The target is a DUF4314 domain-containing protein from uncultured Granulicatella sp., and the sequence shown may be a single domain of it.

Target sequence: MKFLSREIVEEIRKRYPKGSRVALVFMDDTQAPPVGTLGTILGVDDIGSLMVEWDNGSHLNVIYGEDKVRIVHYNKTIQFQFEEVRTTGLVNMLDYTGVQRIAMILGYSELVEFIKNYRKEYFDLLGK

Starting minibinder: GKTRLEELEEDYRGSLATIKRLEAEDYSGRPPSDLTNHQRKLRYYRRDAKETKEEIEAEKAKQ

Modelled complex:
């Protein structure tokens, strides 16, 4: 990986604002969280590394250009709403339009909008 | 613009400066995760500097 200029580090900060959710794609380290682990961006340091609080408790940073993450568009609120709909037992969770209907009745607008815009990620969430 | 050799030499100097800054940082009293992250970054940037130096030598050999 090349040395990252200040301009490139600022672009990384714009792409990964504090509070962003990411999923681990690749990290070749014996202490790495399992691939697929979700984490929350705490910030980006002066050399372009992502500072992450991983959901498994790890605080390993993401070294830009070496480690790989992807942004995910669901957060803990959406995950909570998903579990609330699942526990109602009112709908088959594979029936995503039915999930949207139940979510609307329950006032879970974040989940409704998430399913509308990110259907593939909904099925990733379901497979957890 | 910059030639490929000029870009490589800039990258190398930047990597060395980053390594020097990281080596000067004091982690006594810091959480174990801070030390782990520091060691990971040093290992990565040392490898990157070595690889960039090798590219510089290869580019000079073409001239």
């Amino acid at each position: 990986m090349k040395f990252l200029s200040r301009e490139i580090v600022e672009e990384i900060r714009k792409r990964y604002p504090k509070g962003s959710r990411v999923a681990l794609v690749f990290m070749d380290d014996t202490q790495a969280p399992p691939v697929g682990t979700l984490g929350t961006i705490l910030g980006v340091d002066d050399i372009g590394s992502l500072m992450v609080e991983w959901d498994n408790g790890s605080h390993l940073n993401v070294i830009y250009g070496e480690d790989k993450v992807r942004i995910v568009h669901y957060n803990k609120t959406i995950q909570f709403q998903f579990e609330e709909v699942r526990t109602t037992g009112l709908v088959n969770m594979l029936d995503y339009t039915g999930v949207q209907r139940i979510a609307m009745i329950l006032g879970y607008s974040e989940l409704v909008e998430f399913i509308k815009n990110y259907r593939k990620e909904y099925f990733d969430l379901l497979g957890k | 613009g910059k030639t490929r050799l000029e870009e490589l030499e800039e990258d190398y100097r930047g990597s060395l400066a980053t390594i020097k800054r990281l080596e000067a940082e004091d982690y006594s009293g810091r959480p174990p995760s801070d030390l782990t992250n520091h060691q990971r970054k040093l290992r990565y940037y040392r490898r990157d500097a070595k690889e960039t130096k090798e590219e510089i030598e290869a580019e000079k050999a073409k001239q």

All structures and binding effects described here are inferred by computation, not observed in experiments.

The first step is S15H, on the binder's first helix, where the serine only grazes the target's F3. Binding-wise, the variant is predicted to be essentially unchanged. The histidine rests against F3 and hydrogen-bonds to the backbone of the target's M1, but the binder's D48 now lies near the target's E66. That pairing of like charges may offset the gain, and the starting sequence remains the working design.

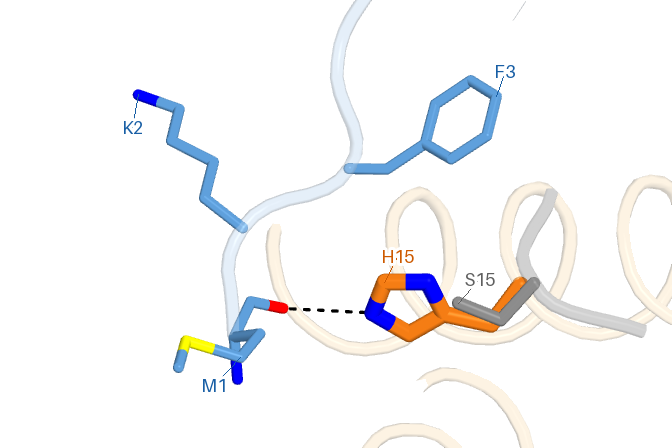
S15H beside the target's M1, K2 and F3, with the old side chain in gray, the new one in orange and target residues in blue. In every panel, a dashed line is a polar contact in that particular model; a bond that most other predictions lack is treated as absent in the text.

Y44N/R47N changes the second helix. The tyrosine lies against the target's M1, I63 and E66 and hydrogen-bonds to the M1 backbone, while the arginine forms a salt bridge with E66. Predicted binding deteriorates sharply, and the binder can no longer be placed reliably. Short, neutral asparagines probably supply neither the reach nor the charge this patch needs, though their effects cannot be separated here.

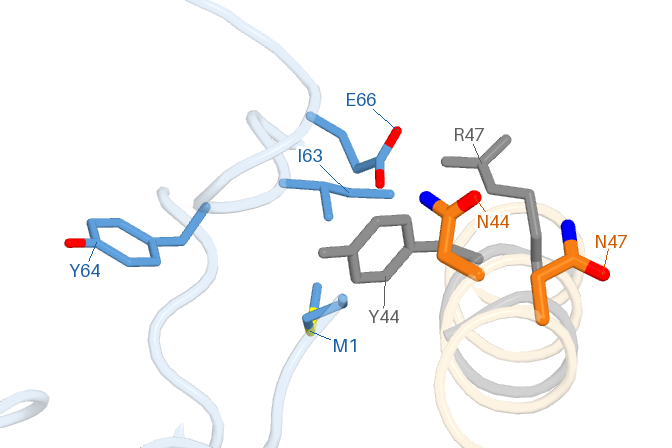
Y44N/R47N with the target's M1, I63, Y64 and E66.

R47Y replaces only the arginine that pairs with the target's E66. This variant is expected to bind less strongly than the working design. The tyrosine finds no lasting partner, which suggests that the positive charge matters here and that a large side chain is no substitute. The arginine stays.

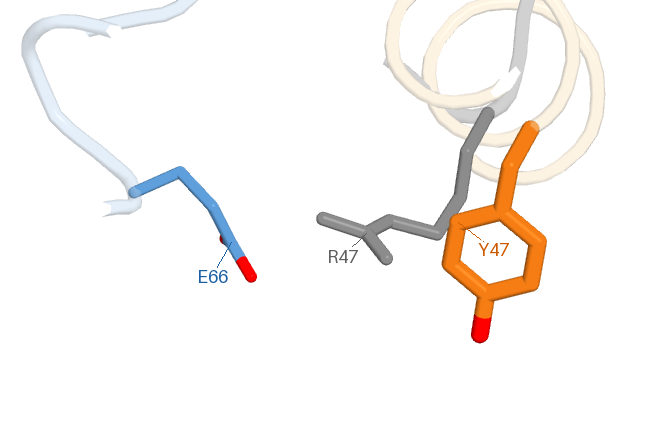
R47Y next to the target's E66.

Next comes G14A/R21L/N37H. On the first helix, G14 brushes the target's F3, and R21 brushes its D46 and I47. On the second, N37 sits against the target's L60 and N61, hydrogen-bonding to N61 and to the backbone at H59 and N61. The computed verdict is strongly unfavorable, with no dependable binding geometry. Losing the asparagine's hydrogen bonds is the obvious suspect, but either of the other replacements could contribute.

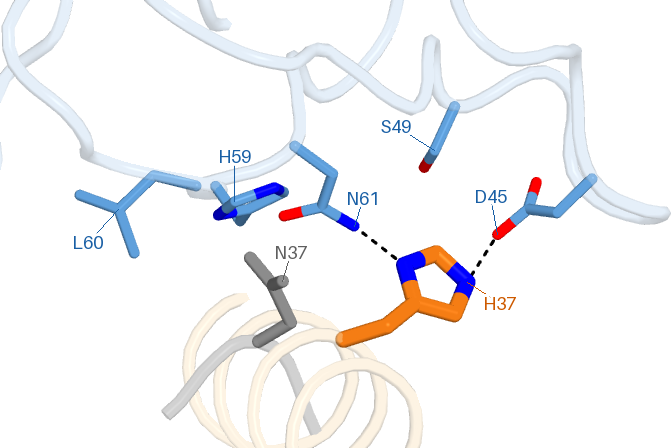
N37H among the target's D45, S49, H59, L60 and N61.

R21Q changes just the arginine at the fringe of the target's D46 and I47. Binding-wise, the model finds little difference. The glutamine is just as loosely engaged, and the neighboring binder residue L22 settles against I47. The charge at 21 seems dispensable in this setting, but removing it gains nothing, so the working design stands.

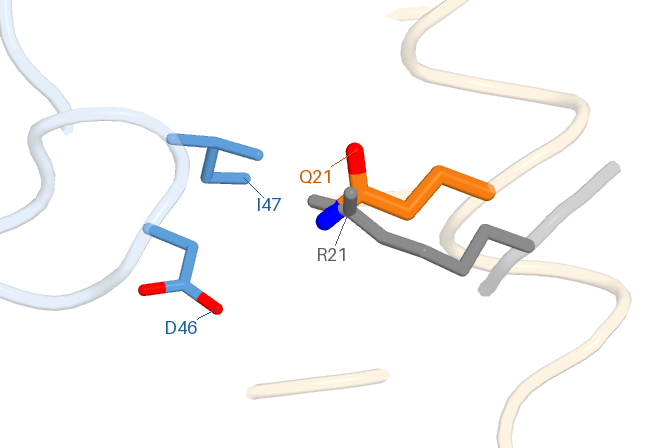
R21Q near the target's D46 and I47.

Y44K puts a lysine in place of the tyrosine that spans the target's M1, I63 and E66. Predicted binding improves, and this variant becomes the working design. The lysine gives up M1 but still lies along I63 and E66, while the binder's D11 picks up contact with M1. Lysine plausibly suits the spot because its hydrocarbon stem can cover the isoleucine while its charge complements an acidic neighborhood, although no salt bridge appears.

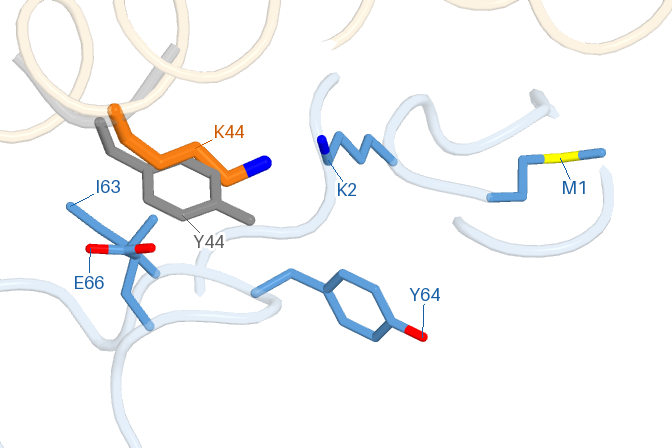
Y44K with the target's M1, K2, I63, Y64 and E66.

K44M then swaps that lysine, lying on the target's I63 and E66, for an uncharged chain of similar length. The variant is predicted to bind far less strongly. The methionine contacts the target's F3 and I47 instead, and the binder's K41 loses its packing against the target's N61 and I63. My reading is that a wholly nonpolar side chain is drawn toward the hydrophobic patch and disturbs the fit, whereas lysine and tyrosine, with their polar tips, stay by E66. K44 is kept.

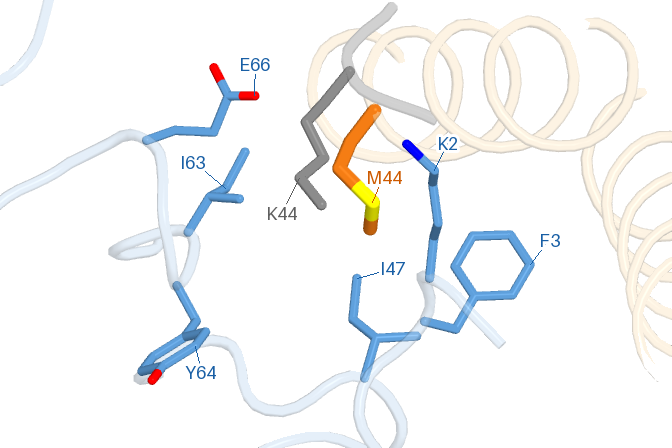
K44M with the target's K2, F3, I47, I63, Y64 and E66.

P32S replaces a proline at the start of the second helix that has no persistent contact with the target. The computed verdict is neutral. The serine also stays clear, and although the binder's E51 now touches the target's K2, the working design does not change.

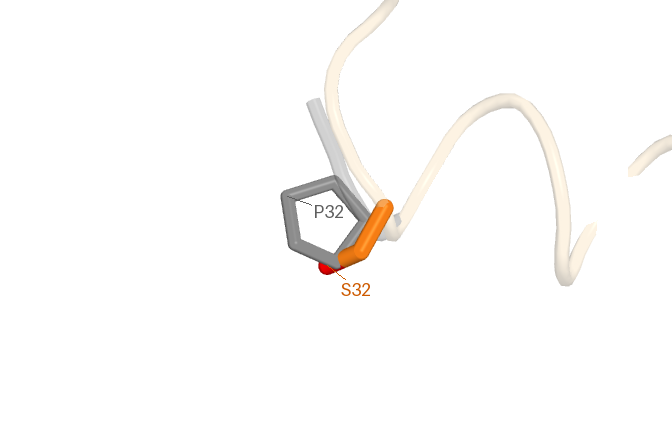
P32S, with no target residue near enough to be drawn.

D11A/N37Q/T52W involves both helices. D11 contacts the target's M1 and hydrogen-bonds to its K2 backbone, N37 makes its hydrogen bonds at the target's H59 and N61, and T52 just reaches K2. Binding-wise, the variant is predicted to be severely impaired, and no trustworthy complex emerges. Glutamine keeps the amide but carries it one carbon farther out, which could spoil closely fitted hydrogen bonds. The lost aspartate and the bulky tryptophan are also possible causes.

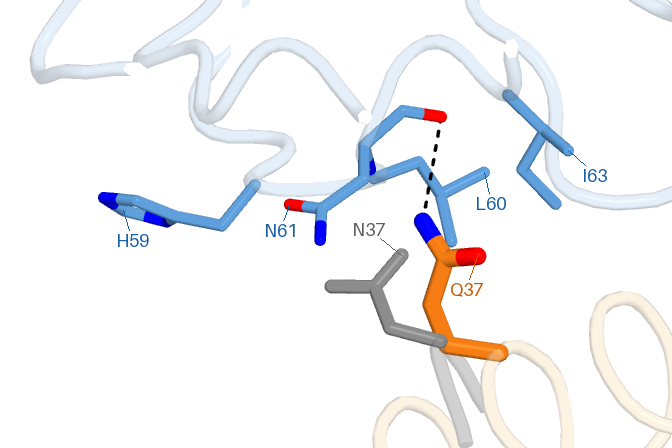
N37Q with the target's H59, L60, N61 and I63.

In Q39R/Y45F, both on the second helix, the glutamine has no regular partner and the tyrosine leans on the target's I47. Modelled binding improves, and both replacements enter the working design. F45 contacts the target's F3 as well as I47, while R39 shows no consistent contact at this stage. Elsewhere, the binder's T36 gains a hydrogen bond to the target's Q31, its E51 touches K2, and its R43 loses a salt bridge to D29. Dropping the hydroxyl probably helps the ring sit in a nonpolar patch, but the added charge near an acidic surface may also count.

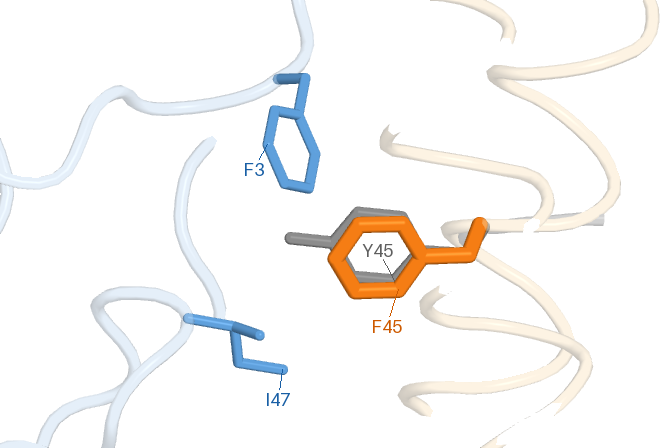
Y45F beside the target's F3 and I47.

S15F/T18V/P32S follows. S15 skims the target's F3, T18 skims its F3 and I47, and P32 remains out of contact. The variant is expected to bind more strongly and becomes the working design. F15 lies across the target's M1, K2 and F3, V18 fits against F3 and I47, and S32 has no stable contact. The gain comes even though the binder's D11, D48 and E51 each lose an interaction with the target's K2. Since P32S was neutral alone, the likely source is fuller hydrophobic coverage from positions 15 and 18, in shares this step cannot resolve.

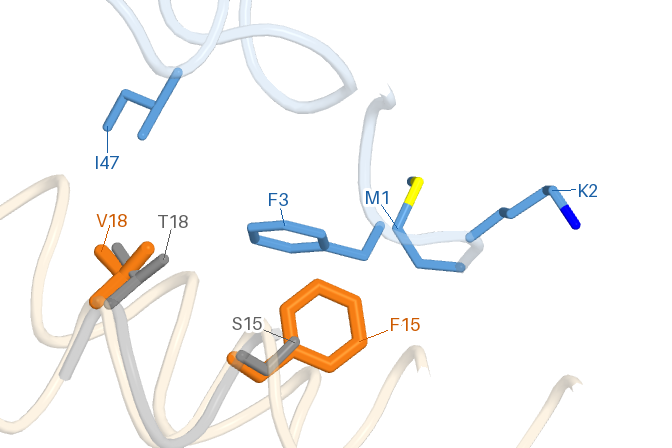
S15F/T18V with the target's M1, K2, F3 and I47.

S33G/K41M/R43M returns to the second helix. S33 touches the target's H59, and K41 forms a salt bridge with its D45 while running along I47, N61 and I63. R43 is paired once more with the target's D29 in the working design. The predicted verdict is unfavorable. G33 only brushes the target's L60, M41 keeps I47 and I63 but loses D45 and N61, and M43 has no lasting contact. The missing salt bridges are a reasonable explanation, though glycine may also loosen the helix. None of these replacements is kept.

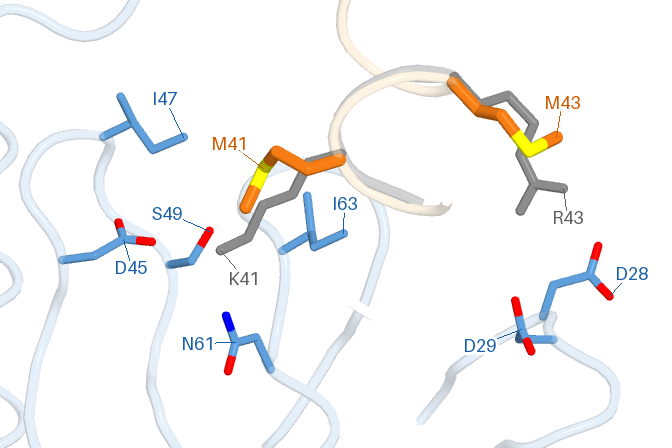
K41M/R43M with the target's D28, D29, D45, I47, S49, N61 and I63.

In E7F/G14D/N37K, the glutamate and glycine lightly touch the target's K2 and F3, respectively, and the asparagine is hydrogen-bonded at its H59 and N61. Binding-wise, the prediction is much poorer, and the binder's position becomes uncertain. Lysine cannot both donate and accept hydrogen bonds as the amide does, and an aspartate may sit badly beside F3. Each variant that replaces N37 has lost a reliable fit, which points to that residue, but each also carries other changes.

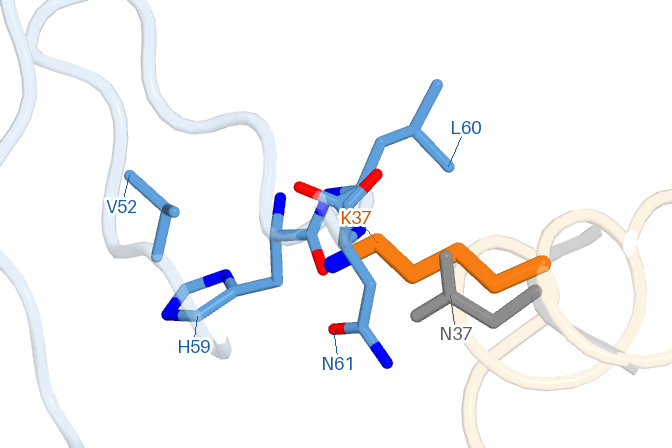
N37K, with the variant laid onto the earlier design's pose, near the target's V52, H59, L60 and N61.

F15K/K41L replaces the ring covering the target's M1, K2 and F3, along with the lysine paired with its D45. Computed binding deteriorates relative to the working design. K15 contacts F3 and hydrogen-bonds to the M1 backbone, L41 retains only the target's I47 and I63, and the binder's V18 comes away from I47. As with methionine at 41, nonpolar contact survives without the salt bridge, though the lost ring at 15 could equally explain the decline.

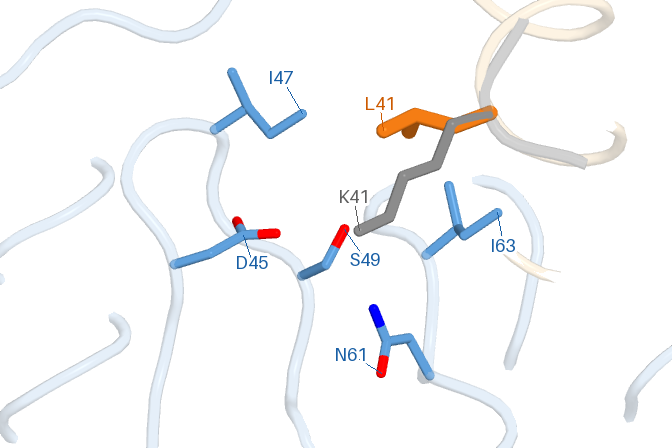
K41L with the target's D45, I47, S49, N61 and I63.

F15D changes only the phenylalanine lying over the target's M1, K2 and F3. The variant is predicted to bind less strongly. The aspartate hardly reaches F3, and the binder's F45 loses its own contact there. A short, charged side chain seems a poor cover for this patch, and F15 may also help seat its neighbors.

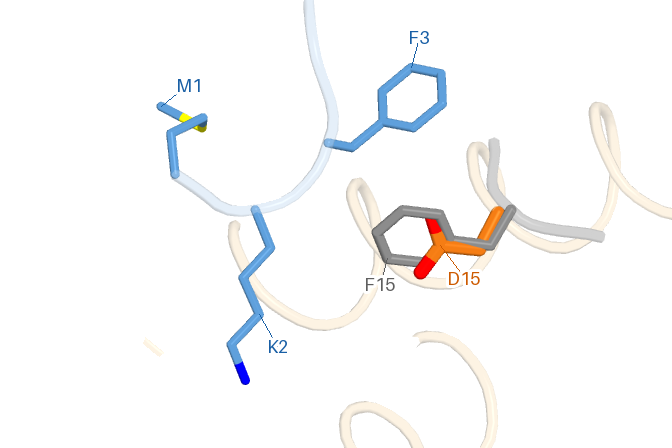
F15D beside the target's M1, K2 and F3.

F15A trims the same ring, spread across the target's M1, K2 and F3, to a methyl group. The modelled verdict is unfavorable. Alanine makes only glancing contact with F3. Since it introduces no charge, the loss suggests that the ring's surface area itself matters, and F15 stays.

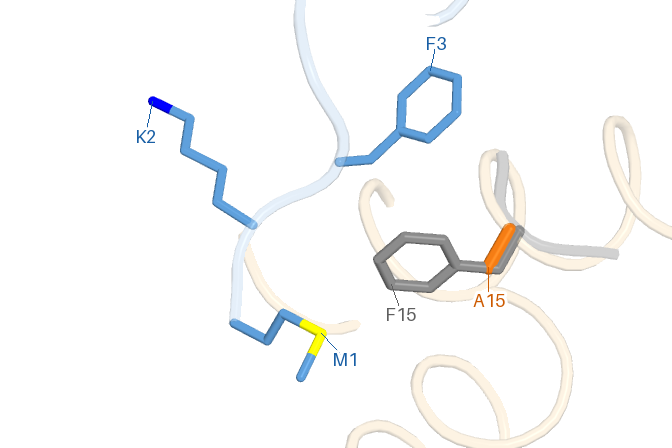
F15A beside the target's M1, K2 and F3.

The best design overall carries S15F/T18V/P32S/Q39R/Y44K/Y45F. It is predicted to bind far better than the starting sequence, and its interface is modelled with confidence.

Final minibinder: GKTRLEELEEDYRGFLAVIKRLEAEDYSGRPSSDLTNHRRKLRKFRRDAKETKEEIEAEKAKQ

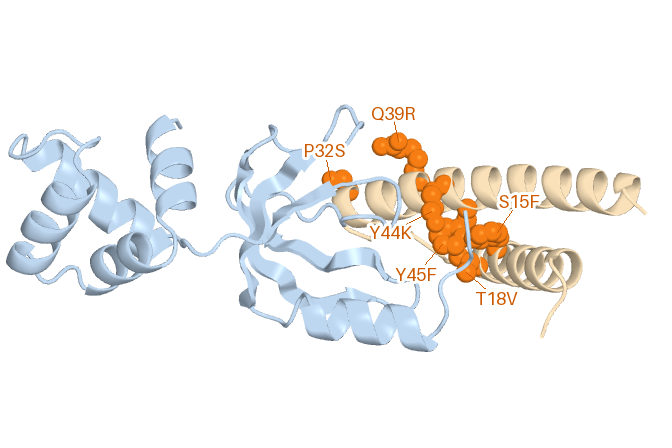
The whole final complex, with the target in pale blue, the binder in pale orange and side chains that differ from the start as orange spheres.

The predictions favor a binder that covers the target's M1, F3 and I47 with nonpolar side chains: a large ring at 15, valine at 18 and phenylalanine at 45. Beside that patch they favor long, positively charged residues facing the target's acidic groups. In the final model, the binder's R40 pairs with D29 and D67, R39 and R43 with D29, K41 with D45, R47 with E66, and R21, perhaps less critically, with D46. Lysine is the preferred residue tried at 44, lying over the target's I63 and E66. Asparagine appears worth keeping at 37 for its hydrogen bonds to the target's H59 and N61 backbone, although it is never tested alone.

The predictions argue against a small or acidic residue at 15, methionine at 44 and tyrosine at 47. With less certainty, they also discourage replacing N37 or trading the charges at 41 and 43 for hydrophobic side chains.